# Tuning a minibinder against a GmrSD domain protein

The target is a bacterial GmrSD restriction endonucleases C-terminal domain-containing protein.

Target sequence: MRYVLGKIENTVLEKSGLPKKGKDFIDRLEVEHILPQTPKDKILTIEFKDKDDYANSVYKLGNVTLIESQINQAVNKFNDLNSNWFELKQNEYSNSNLTSTNLLNHNFSIGNNTALNRFKNDSDYIFFNWNKDSIIKRQEILLDLVFDSWRVNDKRIDK

Starting minibinder: SEEIIRLSEEALKIVLTEAKDQGYTQAELNDIGKVMVGNITYRLKFTPEEAAELSAIRKRIVAGL

This is the structural model for those sequences.
Amino acid sequence: MRYVLGKIENTVLEKSGLPKKGKDFIDRLEVEHILPQTPKDKILTIEFKDKDDYANSVYKLGNVTLIESQINQAVNKFNDLNSNWFELKQNEYSNSNLTSTNLLNHNFSIGNNTALNRFKNDSDYIFFNWNKDSIIKRQEILLDLVFDSWRVNDKRIDK
Amino acid sequence: SEEIIRLSEEALKIVLTEAKDQGYTQAELNDIGKVMVGNITYRLKFTPEEAAELSAIRKRIVAGL
């Protein structure tokens, strides 16, 4: 998972004219499930048919990101909350050095880096809440990025 | 189709060989391959039979590296 998410991050950075992240930087990061791995009973009865339906969403690429260990510790305590858990995670994600993580906060300001703002707006990498539709939306954006790396004879296999 | 499975196999070989050369372990290569198969399956709308075939191909590639 780190390898694929690291490739996605470096595709965004390269397209934005920013320095890529090295393997050592990516290897220090922890895997974060935005929608938590352990479902709450309320979410199973409202949004998901059963635990298998929930697990199918939770393990999608669109629900997974990389975060620094200190951020991981901060956001894990929000996994038990019934409300406002995504907004609280977004506040911590804005502290990440990964673009694909800090831009999960829809209010995150990149300052003078207009190329990253263009990526955010052009790809619609903007999330006000976090549900099945958000996971699918992010997954489609991430797949379009990573398939630039999955080529045969310099052609994407999905095109 | 058979052509898209062959293209997917070639992409798996290229990516997993590159990762091996960069020093990724067999366990890491297996995880990379699983993520690739799952997302190729999703993106290219593979049937269960096509997904199972690509998963078997991934296992053989990793075992040979």
């Amino acid at each position: 998972m780190r390898y694929v998410l690291g490739k996605i991050e470096n595709t965004v950075l390269e397209k934005s004219g920013l320095p890529k992240k090295g393997k050592d930087f990516i290897d220090r990061l922890e895997v974060e499930h935005i929608l938590p791995q352990t479902p709450k009973d309320k979410i199973l009865t409202i949004e998901f048919k059963d635990k298998d339906d929930y697990a199918n969403s939770v393990y999608k690429l669109g629900n997974v990101t990389l975060i620094e260990s200190q951020i991981n510790q901060a956001v894990n305590k929000f996994n038990d909350l019934n409300s406002n858990w995504f907004e609280l995670k977004q506040n911590e994600y804005s502290n990440s050095n990964l673009t694909s993580t800090n831009l999960l906060n829809h209010n995150f300001s990149i300052g003078n880096n207009t190329a990253l703002n263009r990526f955010k707006n052009d790809s619609d990498y903007i999330f006000f809440n976090w549900n099945k539709d958000s996971i699918i939306k992010r997954q489609e954006i991430l797949l379009d990025l990573v398939f630039d790396s999955w080529r045969v004879n310099d052609k994407r296999i999905d095109k | 189709s058979e052509e898209i499975i062959r293209l997917s196999e070639e992409a798996l070989k290229i990516v997993l060989t590159e990762a091996k050369d960069q020093g990724y372990t067999q366990a890491e290569l297996n995880d990379i391959g699983k993520v690739m198969v799952g997302n190729i399956t999703y993106r290219l709308k593979f049937t269960p039979e096509e997904a199972a075939e690509l998963s078997a191909i991934r296992k053989r590639i990793v075992a040979g590296l």

Every structure and outcome here comes from computer prediction, with nothing measured at the bench.

## E18Q and Y24H

Problem: Compared with the starting design, does the E18Q/Y24H mutant have improved binding?

Solution: No, predicted binding declines sharply. In helix 1, binder E18 forms a salt bridge with target K7, which neutral Q18 loses. In the binder's loop, H24 still touches target Y3 and K23 as tyrosine does. The missing charge pair is a plausible cause, though neither swap is tested alone.

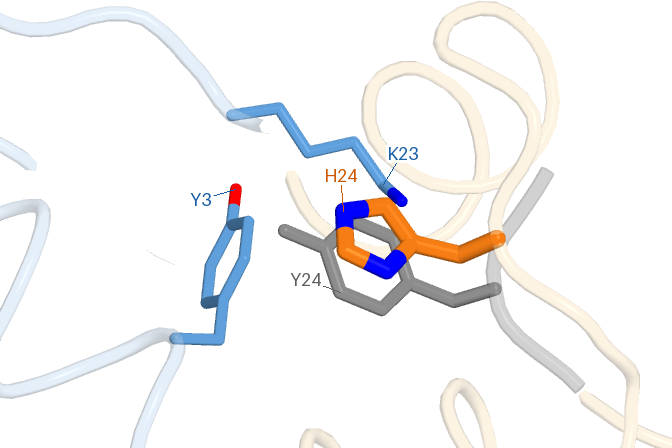
Y24H beside target Y3 and K23, with the old side chain gray, the new one orange and target residues blue. Here and below, any dashes link polar atoms that lie close in one sampled model; the description keeps to bonds found in a majority of the models.

## Y24M and M36Q

Problem: Do Y24M and M36Q make the binder grip the target better?

Solution: No, it is predicted to bind far worse. The swaps remove the loop ring resting against target Y3 and K23, and put a polar amide where helix 2 meets target W150. The mutant cannot be placed reliably on the target, so there are no new contacts to explain the drop.

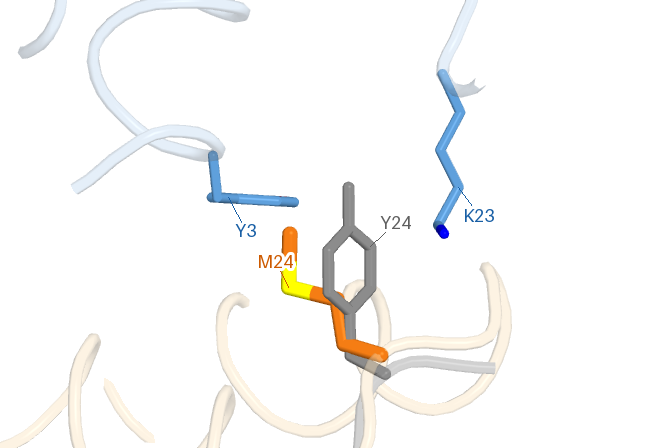
Y24M laid onto the starting design's pose, near target Y3 and K23.

## E18D and R43Y

Problem: How does binding shift, if at all, with E18D and R43Y?

Solution: It shifts downward in the prediction. The shorter binder D18 keeps the salt bridge to target K7 and adds a hydrogen bond to Y3. In helix 2, binder Y43 still lies against target L143 and F147 but lacks arginine's salt bridges to E140, D144 and D158. Leaving that acidic patch unpaired may contribute to the decline.

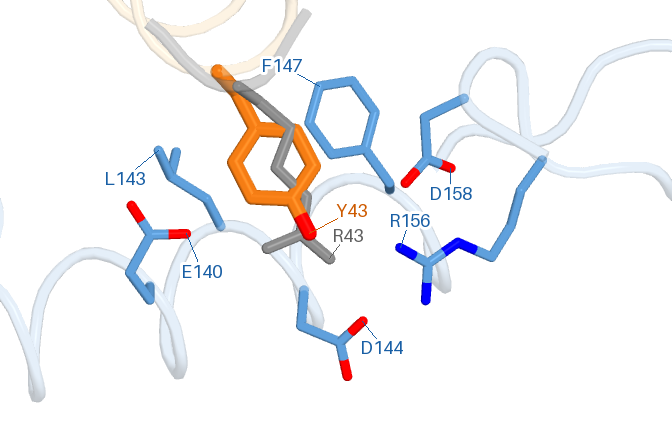
R43Y among target E140, L143, D144, F147, R156 and D158.

## V35I and Y42H

Problem: What should we expect from V35I and Y42H?

Solution: Expect much weaker binding. Both swaps sit in helix 2. Binder I35 meets target M1 and V4 just as valine does. Binder H42 keeps the hydrogen bond to target E140 but loses tyrosine's contact with Q139 and L143. The smaller, more polar ring may cover that surface poorly, although I35 could share the blame.

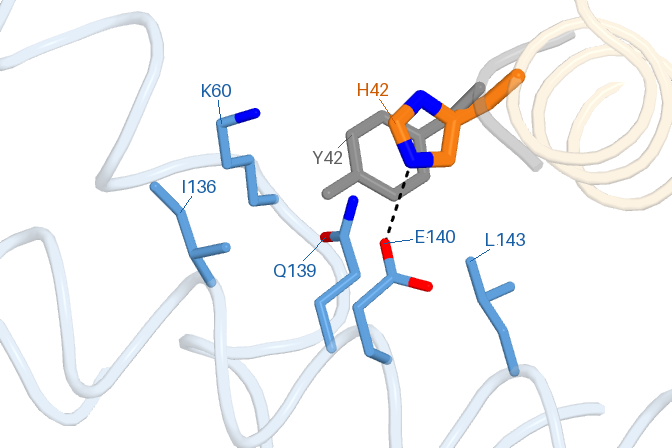
Y42H near target Q139, E140 and L143.

## N39L and G64A

Problem: Does the N39L/G64A version improve on the starting design?

Solution: Yes, predicted binding improves, and this mutant becomes the current lead. Binder N39, in helix 2, holds a polar amide against hydrophobic target L143 and W150. Leucine keeps those neighbors and also reaches target L61. Position 64, in helix 3, has no lasting target contact before or after, so the better hydrophobic match is the likelier explanation, though alanine may steady its helix.

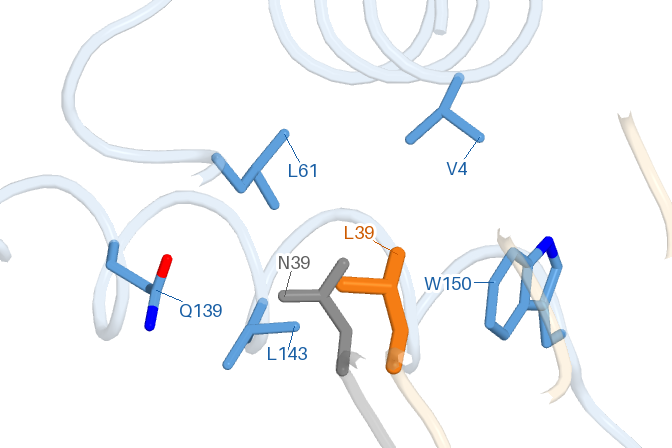
N39L among target V4, L61, Q139, L143 and W150.

## Y24D and M36E

Problem: Do Y24D and M36E strengthen binding?

Solution: No, modelled binding is far worse than the current lead's. Binder D24 forms a salt bridge with target K23 but gives up the aromatic contact with Y3. Binder E36 stays against target W150 and hydrogen-bonds to it. The new bonds probably fail to repay the cost of drawing charged groups out of water and toward aromatic surfaces.

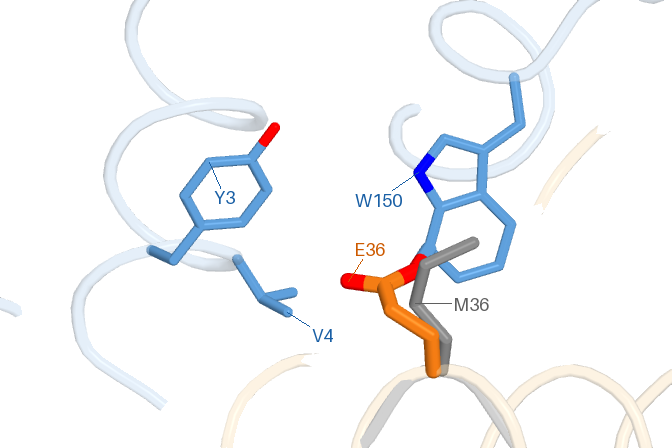
M36E beside target Y3, V4 and W150.

## E18N and L44G

Problem: Which way, if any, do E18N and L44G move binding?

Solution: Computed binding moves down. Binder N18 loses the salt bridge to target K7, and G44 has no side chain to replace leucine's contact with target D158. Glycine may also loosen helix 2. Either swap could be responsible, but removing the acid at position 18 again accompanies a decline.

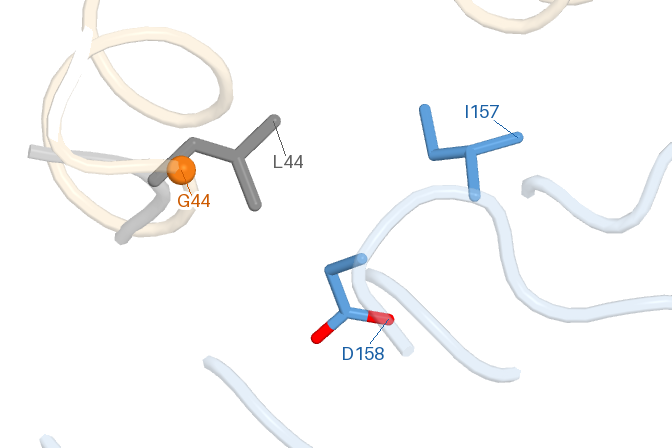
L44G next to target I157 and D158.

## I4Y and E10A

Problem: What is likely to happen with I4Y and E10A?

Solution: Expect roughly unchanged binding, so the current lead stays. In helix 1, binder I4 has no stable partner on the target, and tyrosine only grazes target I157. Binder A10 touches target V152 as glutamate does, suggesting that this contact needs no charge.

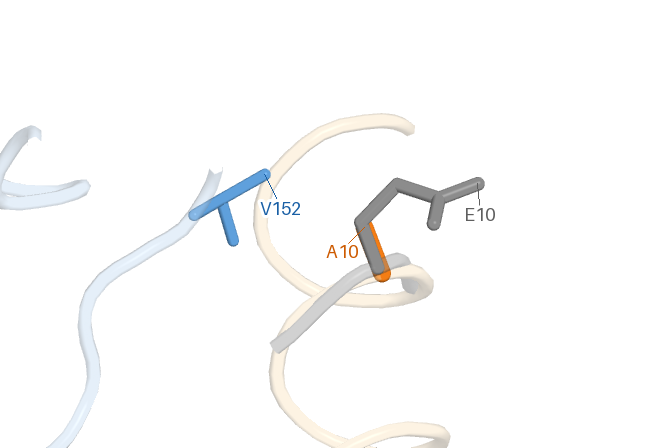
E10A beside target V152.

## L39N and R43M

Problem: Against the current lead, does the L39N/R43M mutant show improved binding?

Solution: No, predicted binding declines. Returning binder position 39 to asparagine loses target L61 and W150, leaving L143. Binder M43 lies along target L143 and F147 but cannot form arginine's salt bridges. Both losses may matter, and new hydrogen bonds elsewhere, to target Y3 and W150, do not rescue the mutant.

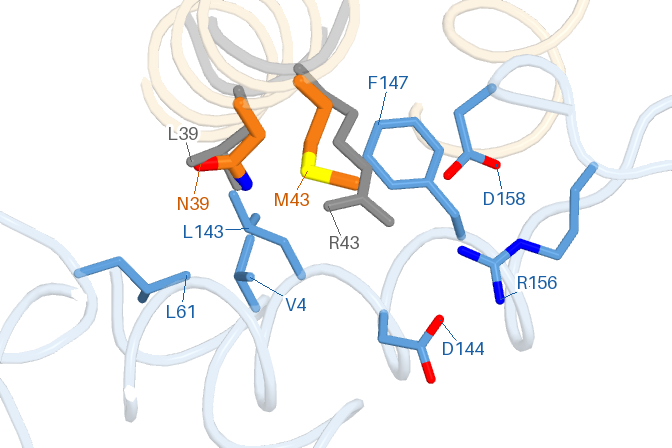
R43M and L39N among target L61, L143, D144, F147 and D158.

## L7I and I14W

Problem: Do L7I and I14W help the binder hold on?

Solution: No, modelled binding stays about the same, and neither helix 1 swap is kept. Binder I7 preserves leucine's contacts with target V152 and I157. Binder I14 only brushes target R151 and V152, whereas tryptophan leans on W150. Meanwhile, binder A19 loses touch with target Y3, so gains and losses may cancel.

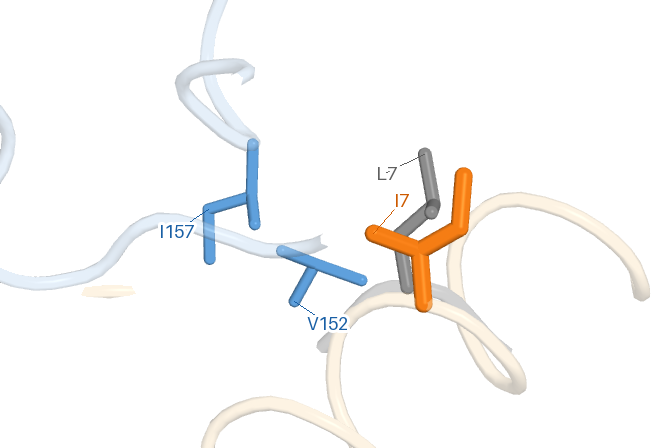
L7I beside target V152 and I157.

## A11F and R43L

Problem: How does binding respond to A11F and R43L?

Solution: It hardly shifts in the prediction, and the current lead stays. In helix 1, binder A11 touches only target I157, while phenylalanine also reaches F147 and W150. Binder L43 remains against target F147 and D158 but forfeits the salt bridges. Extra hydrophobic contact at position 11 may offset that loss, or the bridges may matter less than they appear to.

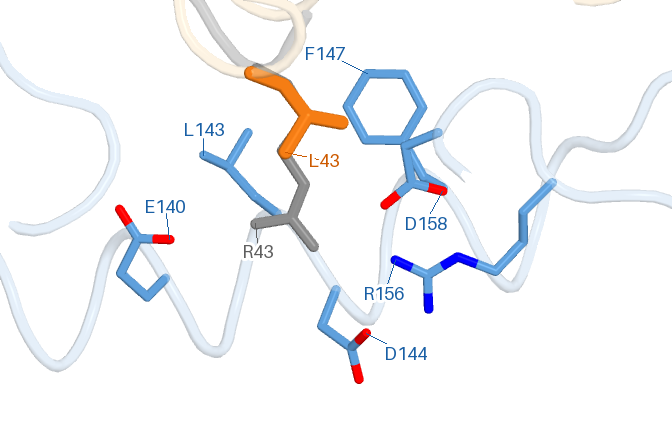
R43L among target E140, L143, D144, F147, R156 and D158.

## I4T and A19G

Problem: What would you expect after applying I4T and A19G?

Solution: Expect about the same binding, with neither swap carried forward. Binder position 4 makes no lasting contact as isoleucine or threonine. Further along helix 1, G19 lacks the methyl group that touches target Y3, a contact that appears dispensable here.

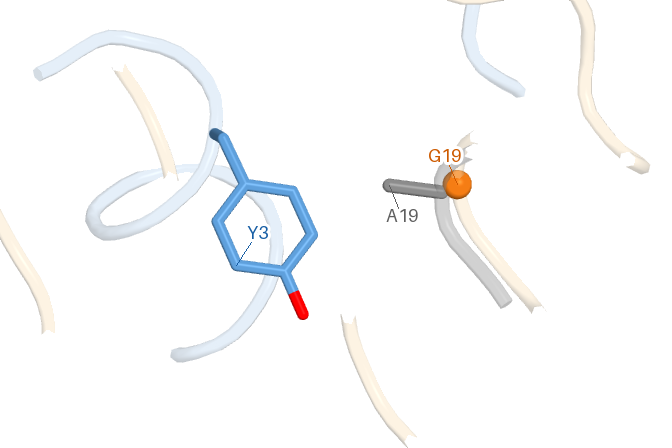
A19G next to target Y3.

## E10Q and T17K

Problem: Is binding improved in the E10Q/T17K version?

Solution: No, predicted binding is on a par with the current lead, which stays. Binder Q10 keeps the contact with target V152, again suggesting that the acid is optional. Position 17, also in helix 1, finds no regular target partner as threonine or lysine.

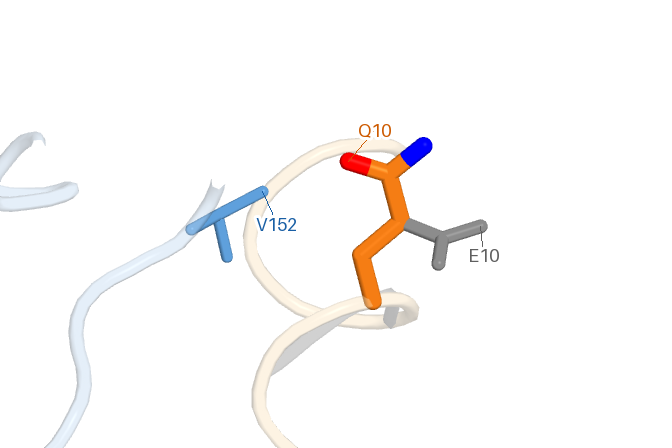
E10Q beside target V152.

## A19G and L39V

Problem: Do A19G and L39V make for tighter binding?

Solution: No, the mutant is predicted to bind worse. Binder V39 keeps target L143 and W150 and picks up F147, but no longer reaches L61. Binder G19 and Y24 both lose contact with target Y3. Since A19G is tolerated alongside I4T, suspicion falls on valine, which may be too small for this hydrophobic site.

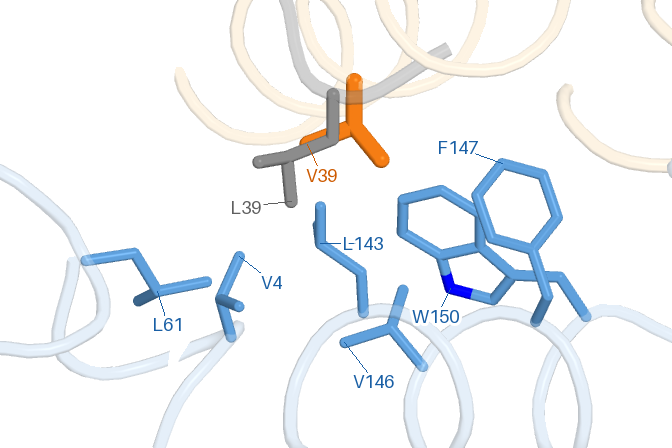
L39V among target L61, L143, F147 and W150.

## Y24W and L39I

Problem: Does binding shift with Y24W and L39I?

Solution: Computed binding does not shift appreciably, so the current lead stands. Binder W24 retains target Y3 and K23 and adds R2, consistent with a large aromatic ring suiting the loop. Binder I39, like valine, trades target L61 for F147. Reaching L61 therefore seems optional. Isoleucine may supply enough bulk, or tryptophan may compensate for it.

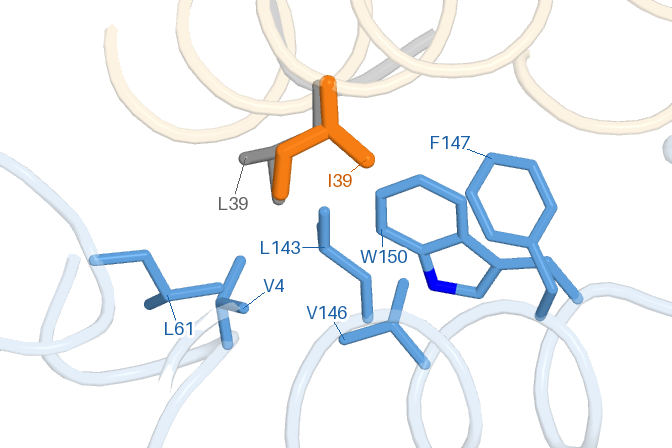
L39I among target L61, L143, F147 and W150.

## E28Q and T41S

Problem: What should E28Q and T41S do to binding?

Solution: Expect little change, and neither swap is kept. Both positions lie in helix 2 and have no persistent target contact before or after, which probably explains why these conservative swaps are tolerated.

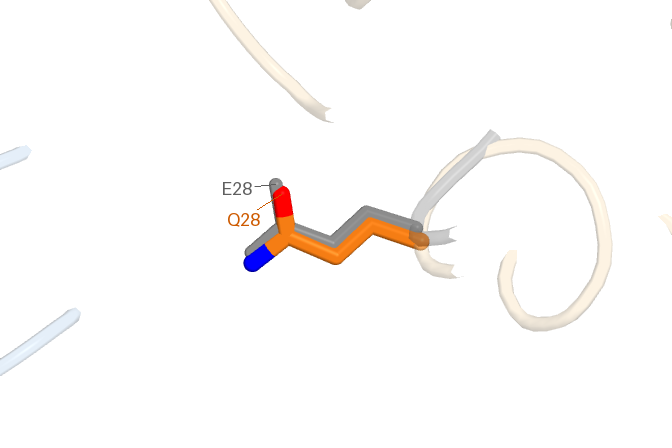
E28Q, with no target residue close enough to draw.

## I4R and A11L

Problem: Compared with the current lead, does the I4R/A11L mutant have improved binding?

Solution: Yes, predicted binding improves, and this mutant takes the lead. Where alanine touches only target I157, binder L11 nestles among F147, W150, R151, V152 and I157. Binder R4, like the isoleucine it replaces, has no lasting contact, so filling this largely hydrophobic patch is the likelier cause, though the swaps are not separated.

The surroundings adjust too. Binder E18 and Q22 gain hydrogen bonds to target W150 and Y3, respectively, while binder V15 parts from target Y3, binder L39 from target W150, and binder I40 from target I157.

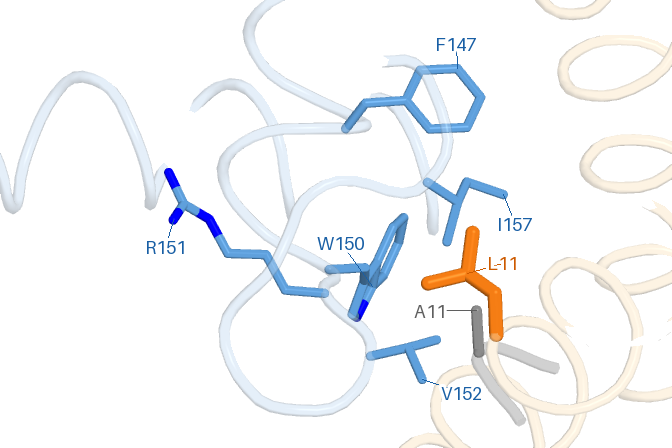
A11L among target F147, W150, R151, V152 and I157.

## The resulting design

The best design overall carries I4R, A11L, N39L and G64A. It is predicted to bind far better than the start, and its interface is modelled with confidence.

Final sequence: SEERIRLSEELLKIVLTEAKDQGYTQAELNDIGKVMVGLITYRLKFTPEEAAELSAIRKRIVAAL

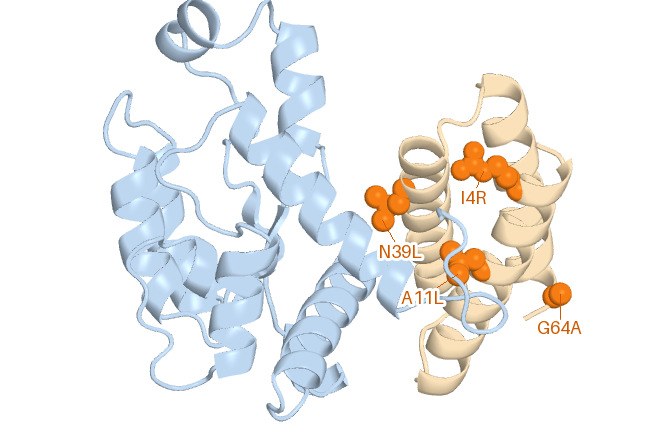
The whole final complex, with the target pale blue, the binder pale orange and side chains that differ from the start as orange spheres.

## What this target wants from a binder

The predictions favor substantial hydrophobic side chains at binder positions 11 and 39. Leucine at 11 covers the target patch around F147, W150, V152 and I157, while leucine at 39 meets target L61 and L143. Isoleucine looks tolerable at 39, but mutants with valine or asparagine fare worse.

Around that core, they favor a large aromatic at binder position 24 against target Y3 and K23, methionine at 36 against target W150, and tyrosine at 42 against target Q139, E140 and L143. An acid at binder position 18 pairs with target K7. Arginine at 43 pairs with target E140, D144 and D158, although leucine there holds level when accompanied by A11F.

Because the swaps come in pairs, these preferences are inferences. They argue against neutralizing binder position 18, putting small or charged residues at 24, putting polar ones at 36, and trimming the side chains at 42 or 44. Binder positions 4, 10, 17, 28 and 41 appear to accept the swaps tried with little predicted cost.